Reading a Binder Interface on a Helicase-Associated Domain

The surface covered by the binder is strongly basic, rich in lysine and arginine, with a few greasy or aromatic residues between the charges. Most of it is helical, and the start of the chain and a short loop also take part. The target is a helicase-associated domain-containing protein from Prevotellaceae, and the chain shown may be only one domain of it. The binder is a minibinder of 92 residues whose three helices are joined by loops.

Target sequence: MTQDERWMTKYNEVVEFIESNHRNPSKHRIEEHDMLNWLKANRKRMNAGELKPERVELFNRLLAMCEQHKHINQWK
Starting binder sequence: SLRAELERIRDELIERVTDLIGILFFDLDTLDGGPDSPNVREVEEKKARLNRIKDILYNGPLSAETLREVRRMIDDVARGMRERAIRRAAAQ

Co-folded model of the target and the binder:
């Protein structure tokens, strides 16, 4: 398994989680922590200009999905 | 107040754990190999320990005793991370 394959595996896991559960991973559920921490690590790397360009495109789409679900939760 | 002090310490520990987990994700990005690779397993085990610590910080009791134990647990993982970094540098 290559580094890129590992990254894509986690990316797909997080996307599938959000689409299936209609919410972002929660800091209060231990089984969801790895996804949440992966998101934080990649955001930090992207903000530092250190995320591979092909990953930036995918990650920005994922962040937009996350933001959409945060906005929905704030209405409640 | 005592509670405000404990909350501040908890938030500092959460930030420290989060930073360490980020380092481990970067470490994974330097490795080739599947989930059974010894290098990958070592990093994944450390991430799992830090995730359990983070769960205690978010969902566990807010007390001086708990925060002291959590700090000890974080220090233990961080020491293992430094030892791993030394081993990898020596192997190059």
């Amino acid at each position: 398994m290559t580094q890129d394959e590992r990254w894509m595996t986690k990316y797909n896991e997080v996307v599938e989680f959000i689409e299936s559960n209609h919410r972002n991973p929660s800091k209060h559920r231990i089984e969801e922590h790895d996804m949440l921490n992966w998101l934080k690590a990649n955001r930090k790397r992207m903000n530092a200009g250190e995320l591979k360009p092909e990953r930036v495109e995918l990650f920005n789409r994922l962040l937009a999905m996350c933001e959409q679900h945060k906005h929905i939760n704030q209405w409640k | 107040s005592l509670r405000a002090e404990l909350e501040r310490i908890r938030d500092e520990l959460i930030e420290r754990v989060t930073d360490l987990i980020g380092i481990l994700f970067f470490d994974l990005d330097t490795l080739d190999g599947g989930p059974d690779s010894p290098n990958v397993r070592e990093v994944e085990e450390k991430k799992a320990r830090l995730n359990r610590i983070k769960d205690i910080l978010y969902n566990g009791p807010l007390s001086a005793e708990t925060l002291r134990e959590v700090r000890r647990m974080i220090d233990d993982v961080a020491r293992g991370m430094r030892e791993r970094a030394i081993r990898r540098a020596a192997a190059q």

In the starting design, helices 1 and 2 and the loop after helix 1 make the contacts. On helix 1, binder Ile21 rests on target Asn37, Phe25 sits against target Asn37, Trp38 and Ala41, and Asp29 forms salt bridges with target Arg45 and Arg55. The backbones of Leu28, Leu31 and Gly33 hydrogen-bond to target Arg6. On helix 2, Lys47 pairs with target Asp34, Asn51 and Lys54 hydrogen-bond to target Asn37, and Tyr58 lies on target Lys27.

The structures and the verdicts on binding are all computed, and nothing here has been measured. Each step changes the best design so far, called the baseline; a favored change becomes the new baseline, and otherwise the baseline stays.

What happens when F25W/D32L/Y58D brings a larger aromatic to helix 1, a greasy residue to the loop and an acid to helix 2? The combination is strongly disfavored by the calculation, and the baseline stays. Before, Phe25 covers target Asn37, Trp38 and Ala41, Tyr58 lies on target Lys27, and Asp32 only grazes the start of the target chain. Afterwards the model finds no placement it trusts, so no new contacts can be read. Tryptophan's extra bulk may be hard to fit, but the three mutations are not separated.

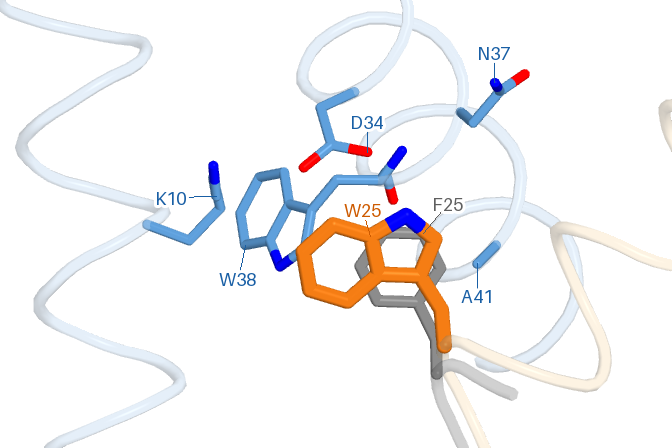
Close-up of F25W, with the old side chain in gray, the new one in orange and target residues, including Asn37, Trp38 and Ala41, in blue. Each close-up shows one of several predicted models, with close polar atoms joined by dashes; a bond that most other predictions lack is treated as absent in the text.

Does shortening an acid on helix 3, E69D, matter? The calculation sees practically no difference, and the baseline is unchanged. Neither Glu69 nor Asp69 holds a steady contact with the target. The mutation also keeps the negative charge, so a neutral result is what one would expect.

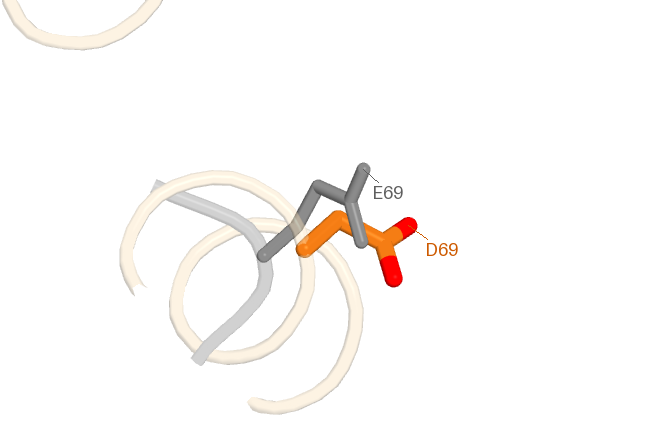
Close-up of E69D, where no target residue is close enough to be drawn.

How does the design respond to K54Q/N59Q/R84F, two changes on helix 2 and one on helix 3? Together they are predicted to boost binding, and they form the new baseline. Lys54 hydrogen-bonds to target Asn37 but sits near the like charge of target Lys40; Gln54 keeps the bond without the charge. Gln59 holds the same hydrogen bond to the backbone of target His28 as Asn59 did. Residue 84 touches nothing steadily in either form. Relief of repulsion at position 54 is a plausible reason, though the step cannot assign the gain.

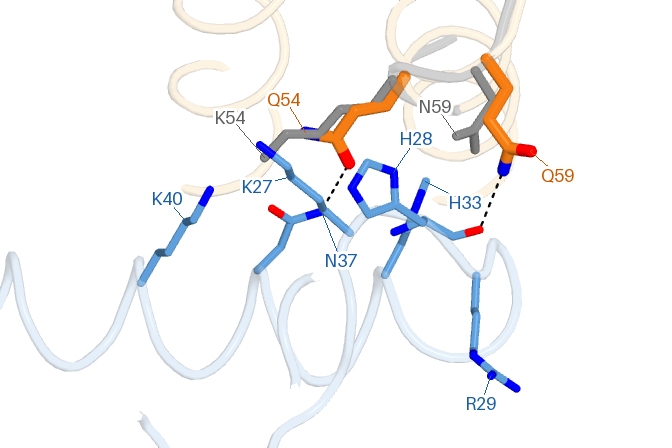
Close-up of K54Q and N59Q, with target residues including His28, Asn37 and Lys40.

Can F25Q/D29E, a polar residue for an aromatic one and a longer acid for a shorter one, hold helix 1 in place? Binding is predicted to diminish sharply, so the baseline stands. Phe25 had its packing on target Asn37, Trp38 and Ala41; Asp29 had salt bridges to target Arg45 and Arg55 and a backbone hydrogen bond to target Gln3. With both changed, the binder has no dependable position in the model. Glutamine is a poor substitute for an aromatic ring beside tryptophan, which may be part of the cause. The effect of D29E alone is unknown.

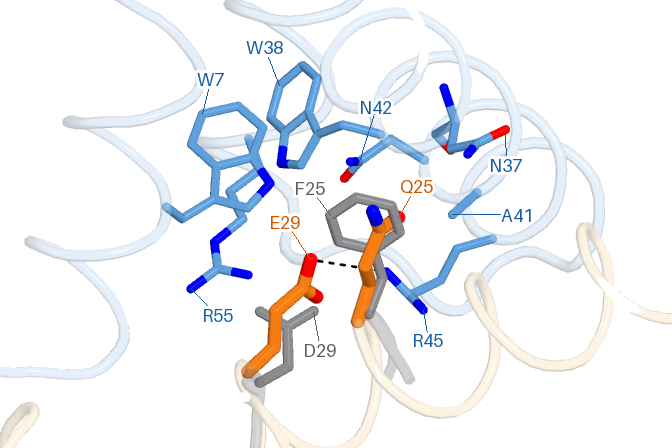
Close-up of F25Q and D29E, with target residues including Trp38, Ala41, Arg45 and Arg55.

What do T18R on helix 1 and Q59Y on helix 2 do as the pair T18R/Q59Y? They are disfavored by the calculation, plainly though not drastically, and are not carried forward. Thr18 has only marginal contact with target Asn37 and Lys40, while Arg18 comes close to the like charge of Lys40. Tyr59 actually gains contacts: it packs on target His28, hydrogen-bonds to it, and also bonds to the backbones of Lys27 and His28. Those additions do not rescue the pair. Repulsion at position 18 may contribute, but neither mutation is tested alone.

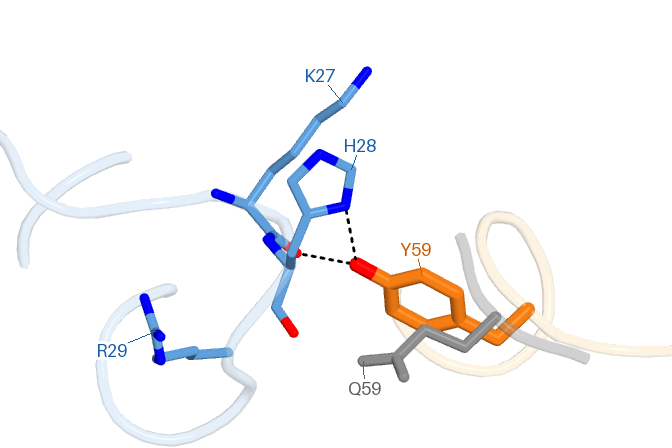
Close-up of Q59Y, with target residues Lys27, His28 and Arg29.

What if three contact positions change at once, as in I21R/D32A/N51Q? The calculation strongly disfavors the set, leaving the baseline as it was. Ile21 packs on target Asn37, Asp32 now hydrogen-bonds to the backbone of target Gln3, and Asn51 hydrogen-bonds to Asn37. In the variant, none of these has a trustworthy replacement, because the predicted complex itself is uncertain. Arginine adds positive charge to a basic surface, a possible penalty, but the blame cannot be divided.

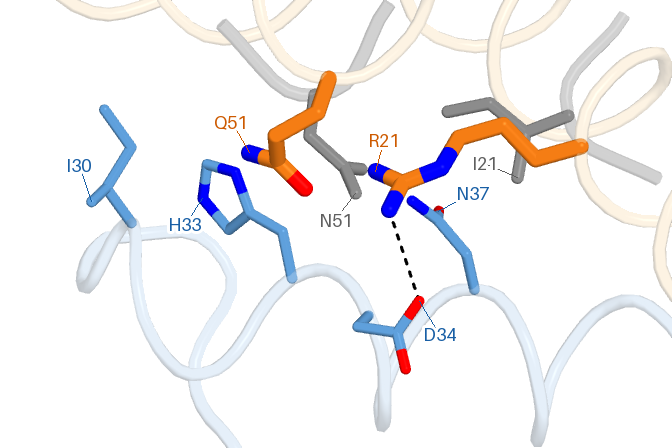
Close-up of I21R and N51Q, with target residues Ile30, His33, Asp34 and Asn37.

How does F25P/L31Y/N51S fare, with changes in helix 1, the following loop and helix 2? It is predicted to diminish binding severely, and the baseline remains. Phe25 supplies the packing on target Asn37, Trp38 and Ala41, the backbone of Leu31 hydrogen-bonds to target Arg6, and Asn51 bonds to Asn37. The model gives no reliable arrangement for the altered binder. Proline lacks the aromatic ring and tends to disrupt helices, so F25P is a likely contributor, not a proven one.

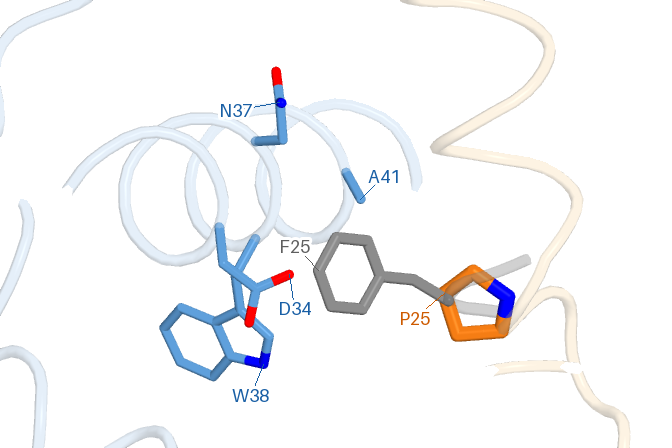
Close-up of F25P, with the variant laid onto the earlier design's pose and target residues Asp34, Asn37, Trp38 and Ala41 drawn.

What does the side chain of Ile21 contribute, if I21G removes it? A great deal, it seems: this single mutation is strongly disfavored, and the baseline keeps isoleucine. Ile21 packs on target Asn37, whereas Gly21 has no steady contact. The losses spread: Phe25 no longer packs on target Ala41, Asp32 loses its bond to the backbone of Gln3, and Gly33 loses its backbone bond to Met1. Gln54 gains packing on target His33, which does not compensate. The likely reason is that glycine has no side chain with which to pack.

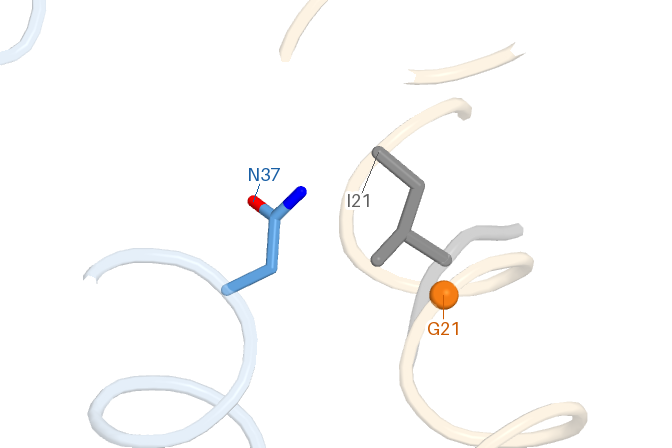
Close-up of I21G, with target residue Asn37.

Is D55E/T66V, a longer acid on helix 2 with a greasier residue on helix 3, any different from the baseline? Hardly: the predicted binding is about the same, and neither mutation is kept. Both Asp55 and Glu55 pack on target Ile30, and position 66 has no steady contact before or after. Elsewhere, Gln59 gains packing on Ile30 while Asn51 loses its hydrogen bond to target Asn37. Position 55 keeps both its charge and its main contact, which fits the small effect.

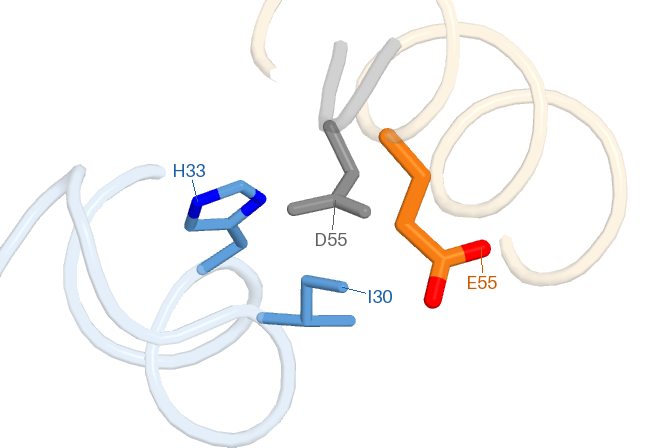
Close-up of D55E, with target residues Ile30 and His33.

Would a greasy side chain serve at position 54, as in Q54L? The calculation disfavors it, so Gln54 stays in the baseline. Gln54 hydrogen-bonds to target Asn37; Leu54 instead packs on target His33. Asn51 loses its own hydrogen bond to Asn37 as well. Leucine's side chain cannot form hydrogen bonds, and here the new packing does not seem to repay that loss.

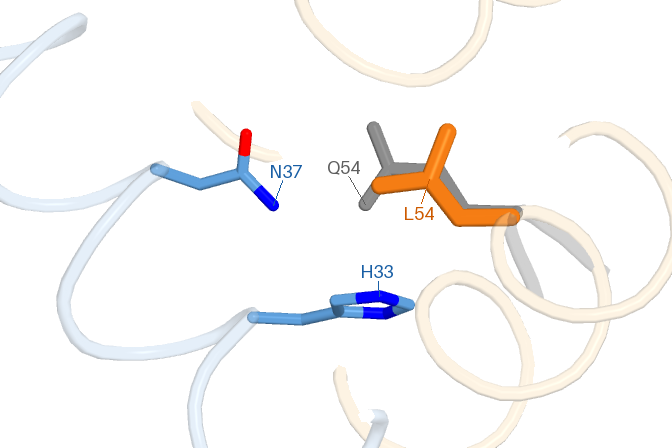
Close-up of Q54L, with target residues His33 and Asn37.

What follows from L28F/G34D/D55P, spread over helix 1, the loop and helix 2? A large predicted loss of binding, with no change to the baseline. Leu28 packs on target Arg6 while its backbone hydrogen-bonds there, Asp55 packs on target Ile30, and Gly34 makes only slight contact with target Met1. Once all three are altered, the binder's position can no longer be predicted with confidence. Proline is a poor fit within a helix and may be to blame at position 55, but the other two mutations cannot be cleared.

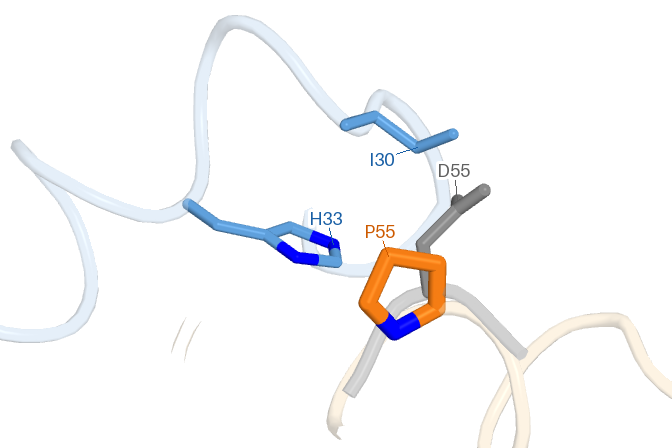
Close-up of D55P, with target residues Ile30 and His33.

Can an acid replace an aromatic residue near the end of helix 1, as in F26E? Yes: the single mutation is favored by the calculation and enters the baseline. Phe26 packs on target Arg45. Glu26 is instead listed near the like charge of target Glu50, and binder Arg52 gains packing on target Ile30. The likely reason is that a polar side chain suits this charged part of the surface better than a greasy ring, despite the nearby acid.

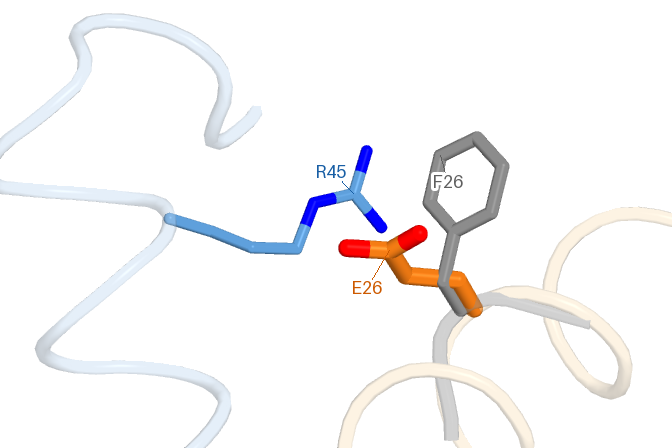
Close-up of F26E, with target residue Arg45.

If the acid at position 26 loses its charge, through E26Q, does anything change? Not noticeably: the two versions are predicted to bind about equally well, and Glu26 remains in the baseline. Gln26 packs on target Arg45 and no longer places a negative charge near target Glu50. Both residues are polar, which may matter more here than the charge itself.

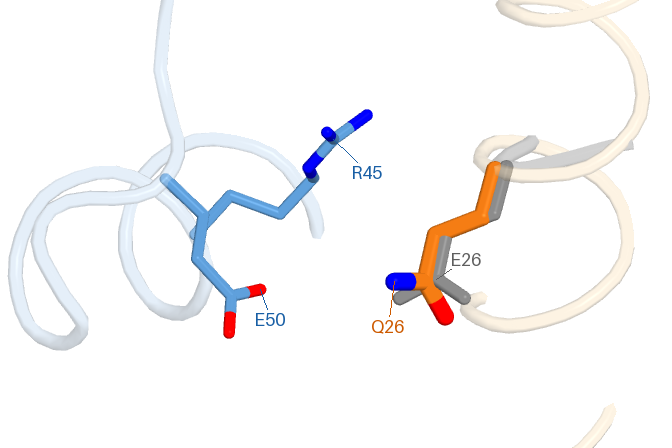
Close-up of E26Q, with target residues Arg45 and Glu50.

What is the effect of E15K/D55A, a charge reversal on helix 1 and a small neutral residue on helix 2? The pair is predicted to boost binding and becomes the baseline. Position 15 has no steady contact in either form. Asp55 packs on target Ile30 and His33, while Ala55 keeps only Ile30. Asn51 gains a hydrogen bond to target Asp34 but its backbone loses one to His33, and Arg52 gives up its packing on Ile30. An uncharged residue may suit greasy Ile30 better than an acid does, though the contacts are mixed and E15K could share the credit.

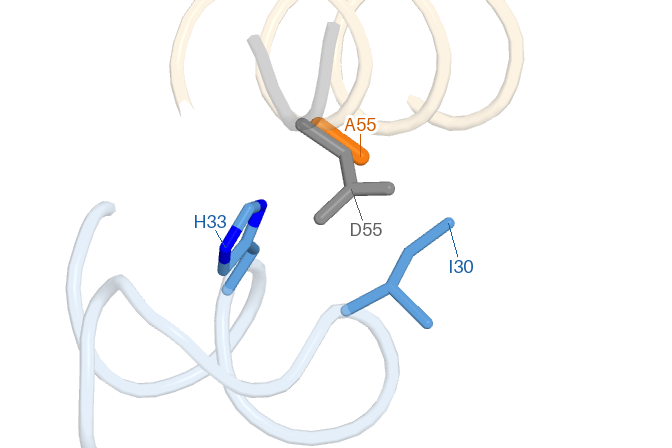
Close-up of D55A, with target residues Ile30 and His33.

Is leucine, greasy but not aromatic, enough at position 25, as in F25L? The calculation strongly disfavors this lone mutation, and the baseline keeps Phe25. The phenylalanine touches target Asn37, Trp38 and Ala41; Leu25 retains only Ala41. Glu26 also loses its packing on target Arg45, and Asn51 its hydrogen bond to Asp34. Leucine is smaller and has no ring, which probably explains the lost coverage.

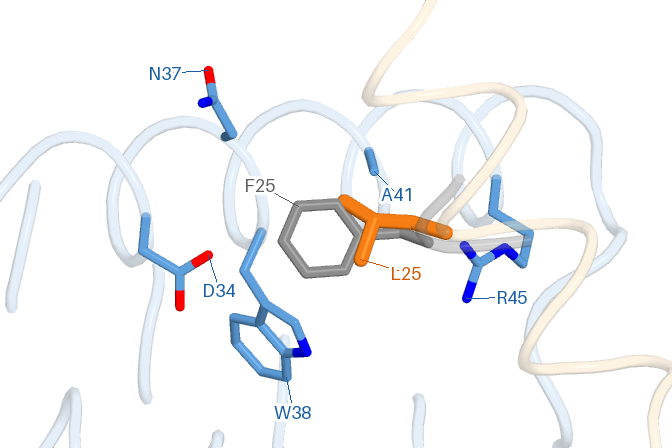
Close-up of F25L, with target residues including Asn37, Trp38, Ala41 and Arg45.

What does V17A/E26Q/T66V do, when only one of its three positions touches the target? It is favored by the calculation, and all three mutations join the baseline. Glu26 packs on target Arg45 but lies near the like charge of target Glu50; Gln26 keeps the packing and removes the clash of charges. Positions 17 and 66 have no steady contacts. E26Q made no clear difference in an earlier background, and T66V was part of a neutral pair, so the contacts do not settle where the gain comes from.

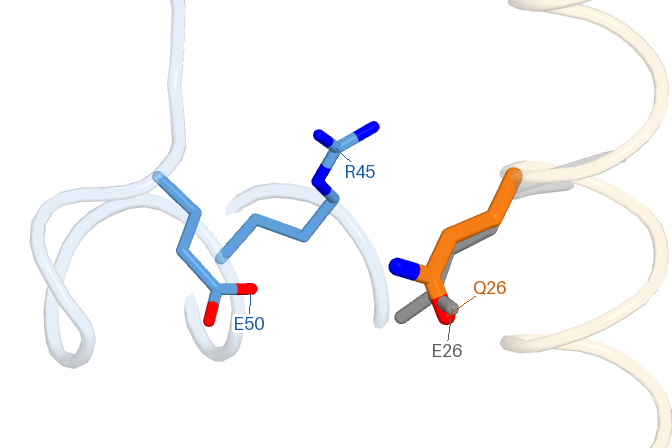
Close-up of E26Q, with target residues Arg45 and Glu50.

Can flexible methionine replace the ring in F25M/R52L/A55F, with two greasy changes on helix 2? Binding is predicted to fall steeply, and the baseline stays. Met25 still packs on target Asn37 and Trp38 but loses Ala41. Leu52 has little of Arg52's packing on target Ile30, while Phe55 still packs there. Asn51 loses its bond to target Asp34, binder Glu44 comes near that same acid, and Gln59 gains a bond to His28. Methionine's lack of a ring may hurt, but the three effects are not separated.

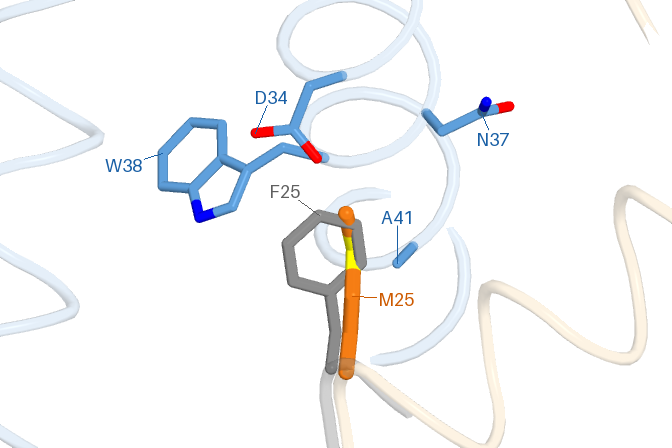
Close-up of F25M, with target residues Asp34, Asn37, Trp38 and Ala41.

The best design is therefore the baseline set by V17A/E26Q/T66V. It differs from the start by E15K, V17A, F26Q, K54Q, D55A, N59Q, T66V and R84F, and the calculation favors it strongly over the starting design.

Final binder sequence: SLRAELERIRDELIKRATDLIGILFQDLDTLDGGPDSPNVREVEEKKARLNRIQAILYQGPLSAEVLREVRRMIDDVARGMREFAIRRAAAQ

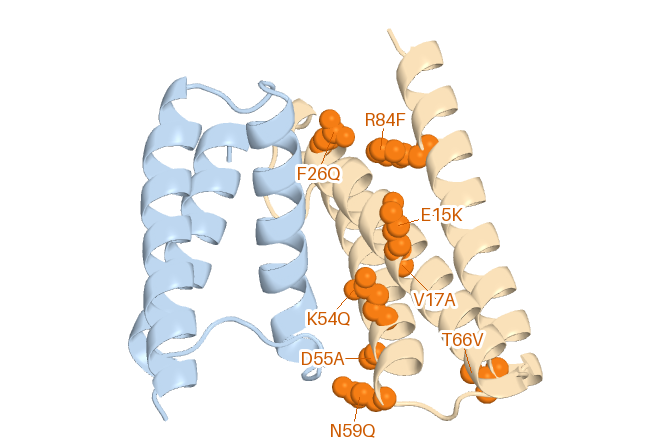
The whole final complex, with the target in pale blue, the binder in pale orange and the side chains that differ from the start as orange spheres.

What, then, does this target want from a binder? The predictions favor a greasy anchor on helix 1. Phenylalanine at position 25 covers target Asn37, Trp38 and Ala41, and every replacement tried there accompanies a large loss; leucine shows this on its own, while tryptophan, glutamine, proline and methionine were tested only in company. Position 21 needs a side chain that packs on Asn37: glycine alone is costly, and arginine appears only in a failed combination.

Position 26 favors a polar residue beside target Arg45, with glutamic acid and glutamine close to interchangeable. On helix 2, position 54 favors glutamine, which bonds to Asn37, over leucine. Position 55 tolerates a small residue against Ile30, and alanine belongs to a favored pair; proline and phenylalanine there come only with large, shared losses. Asn51 and Gln59 supply useful-looking polar contacts, but no step isolates either.

The predicted contacts also support keeping Asp29 for target Arg45 and Arg55, Lys47 for target Asp34, and the Leu28-to-Gly33 stretch that meets Arg6 and the start of the target chain. The predictions advise against trimming the helix 1 anchors, and adding positive charge near Lys40 looks risky. Changes away from the interface can accompany gains, but these contacts do not explain how.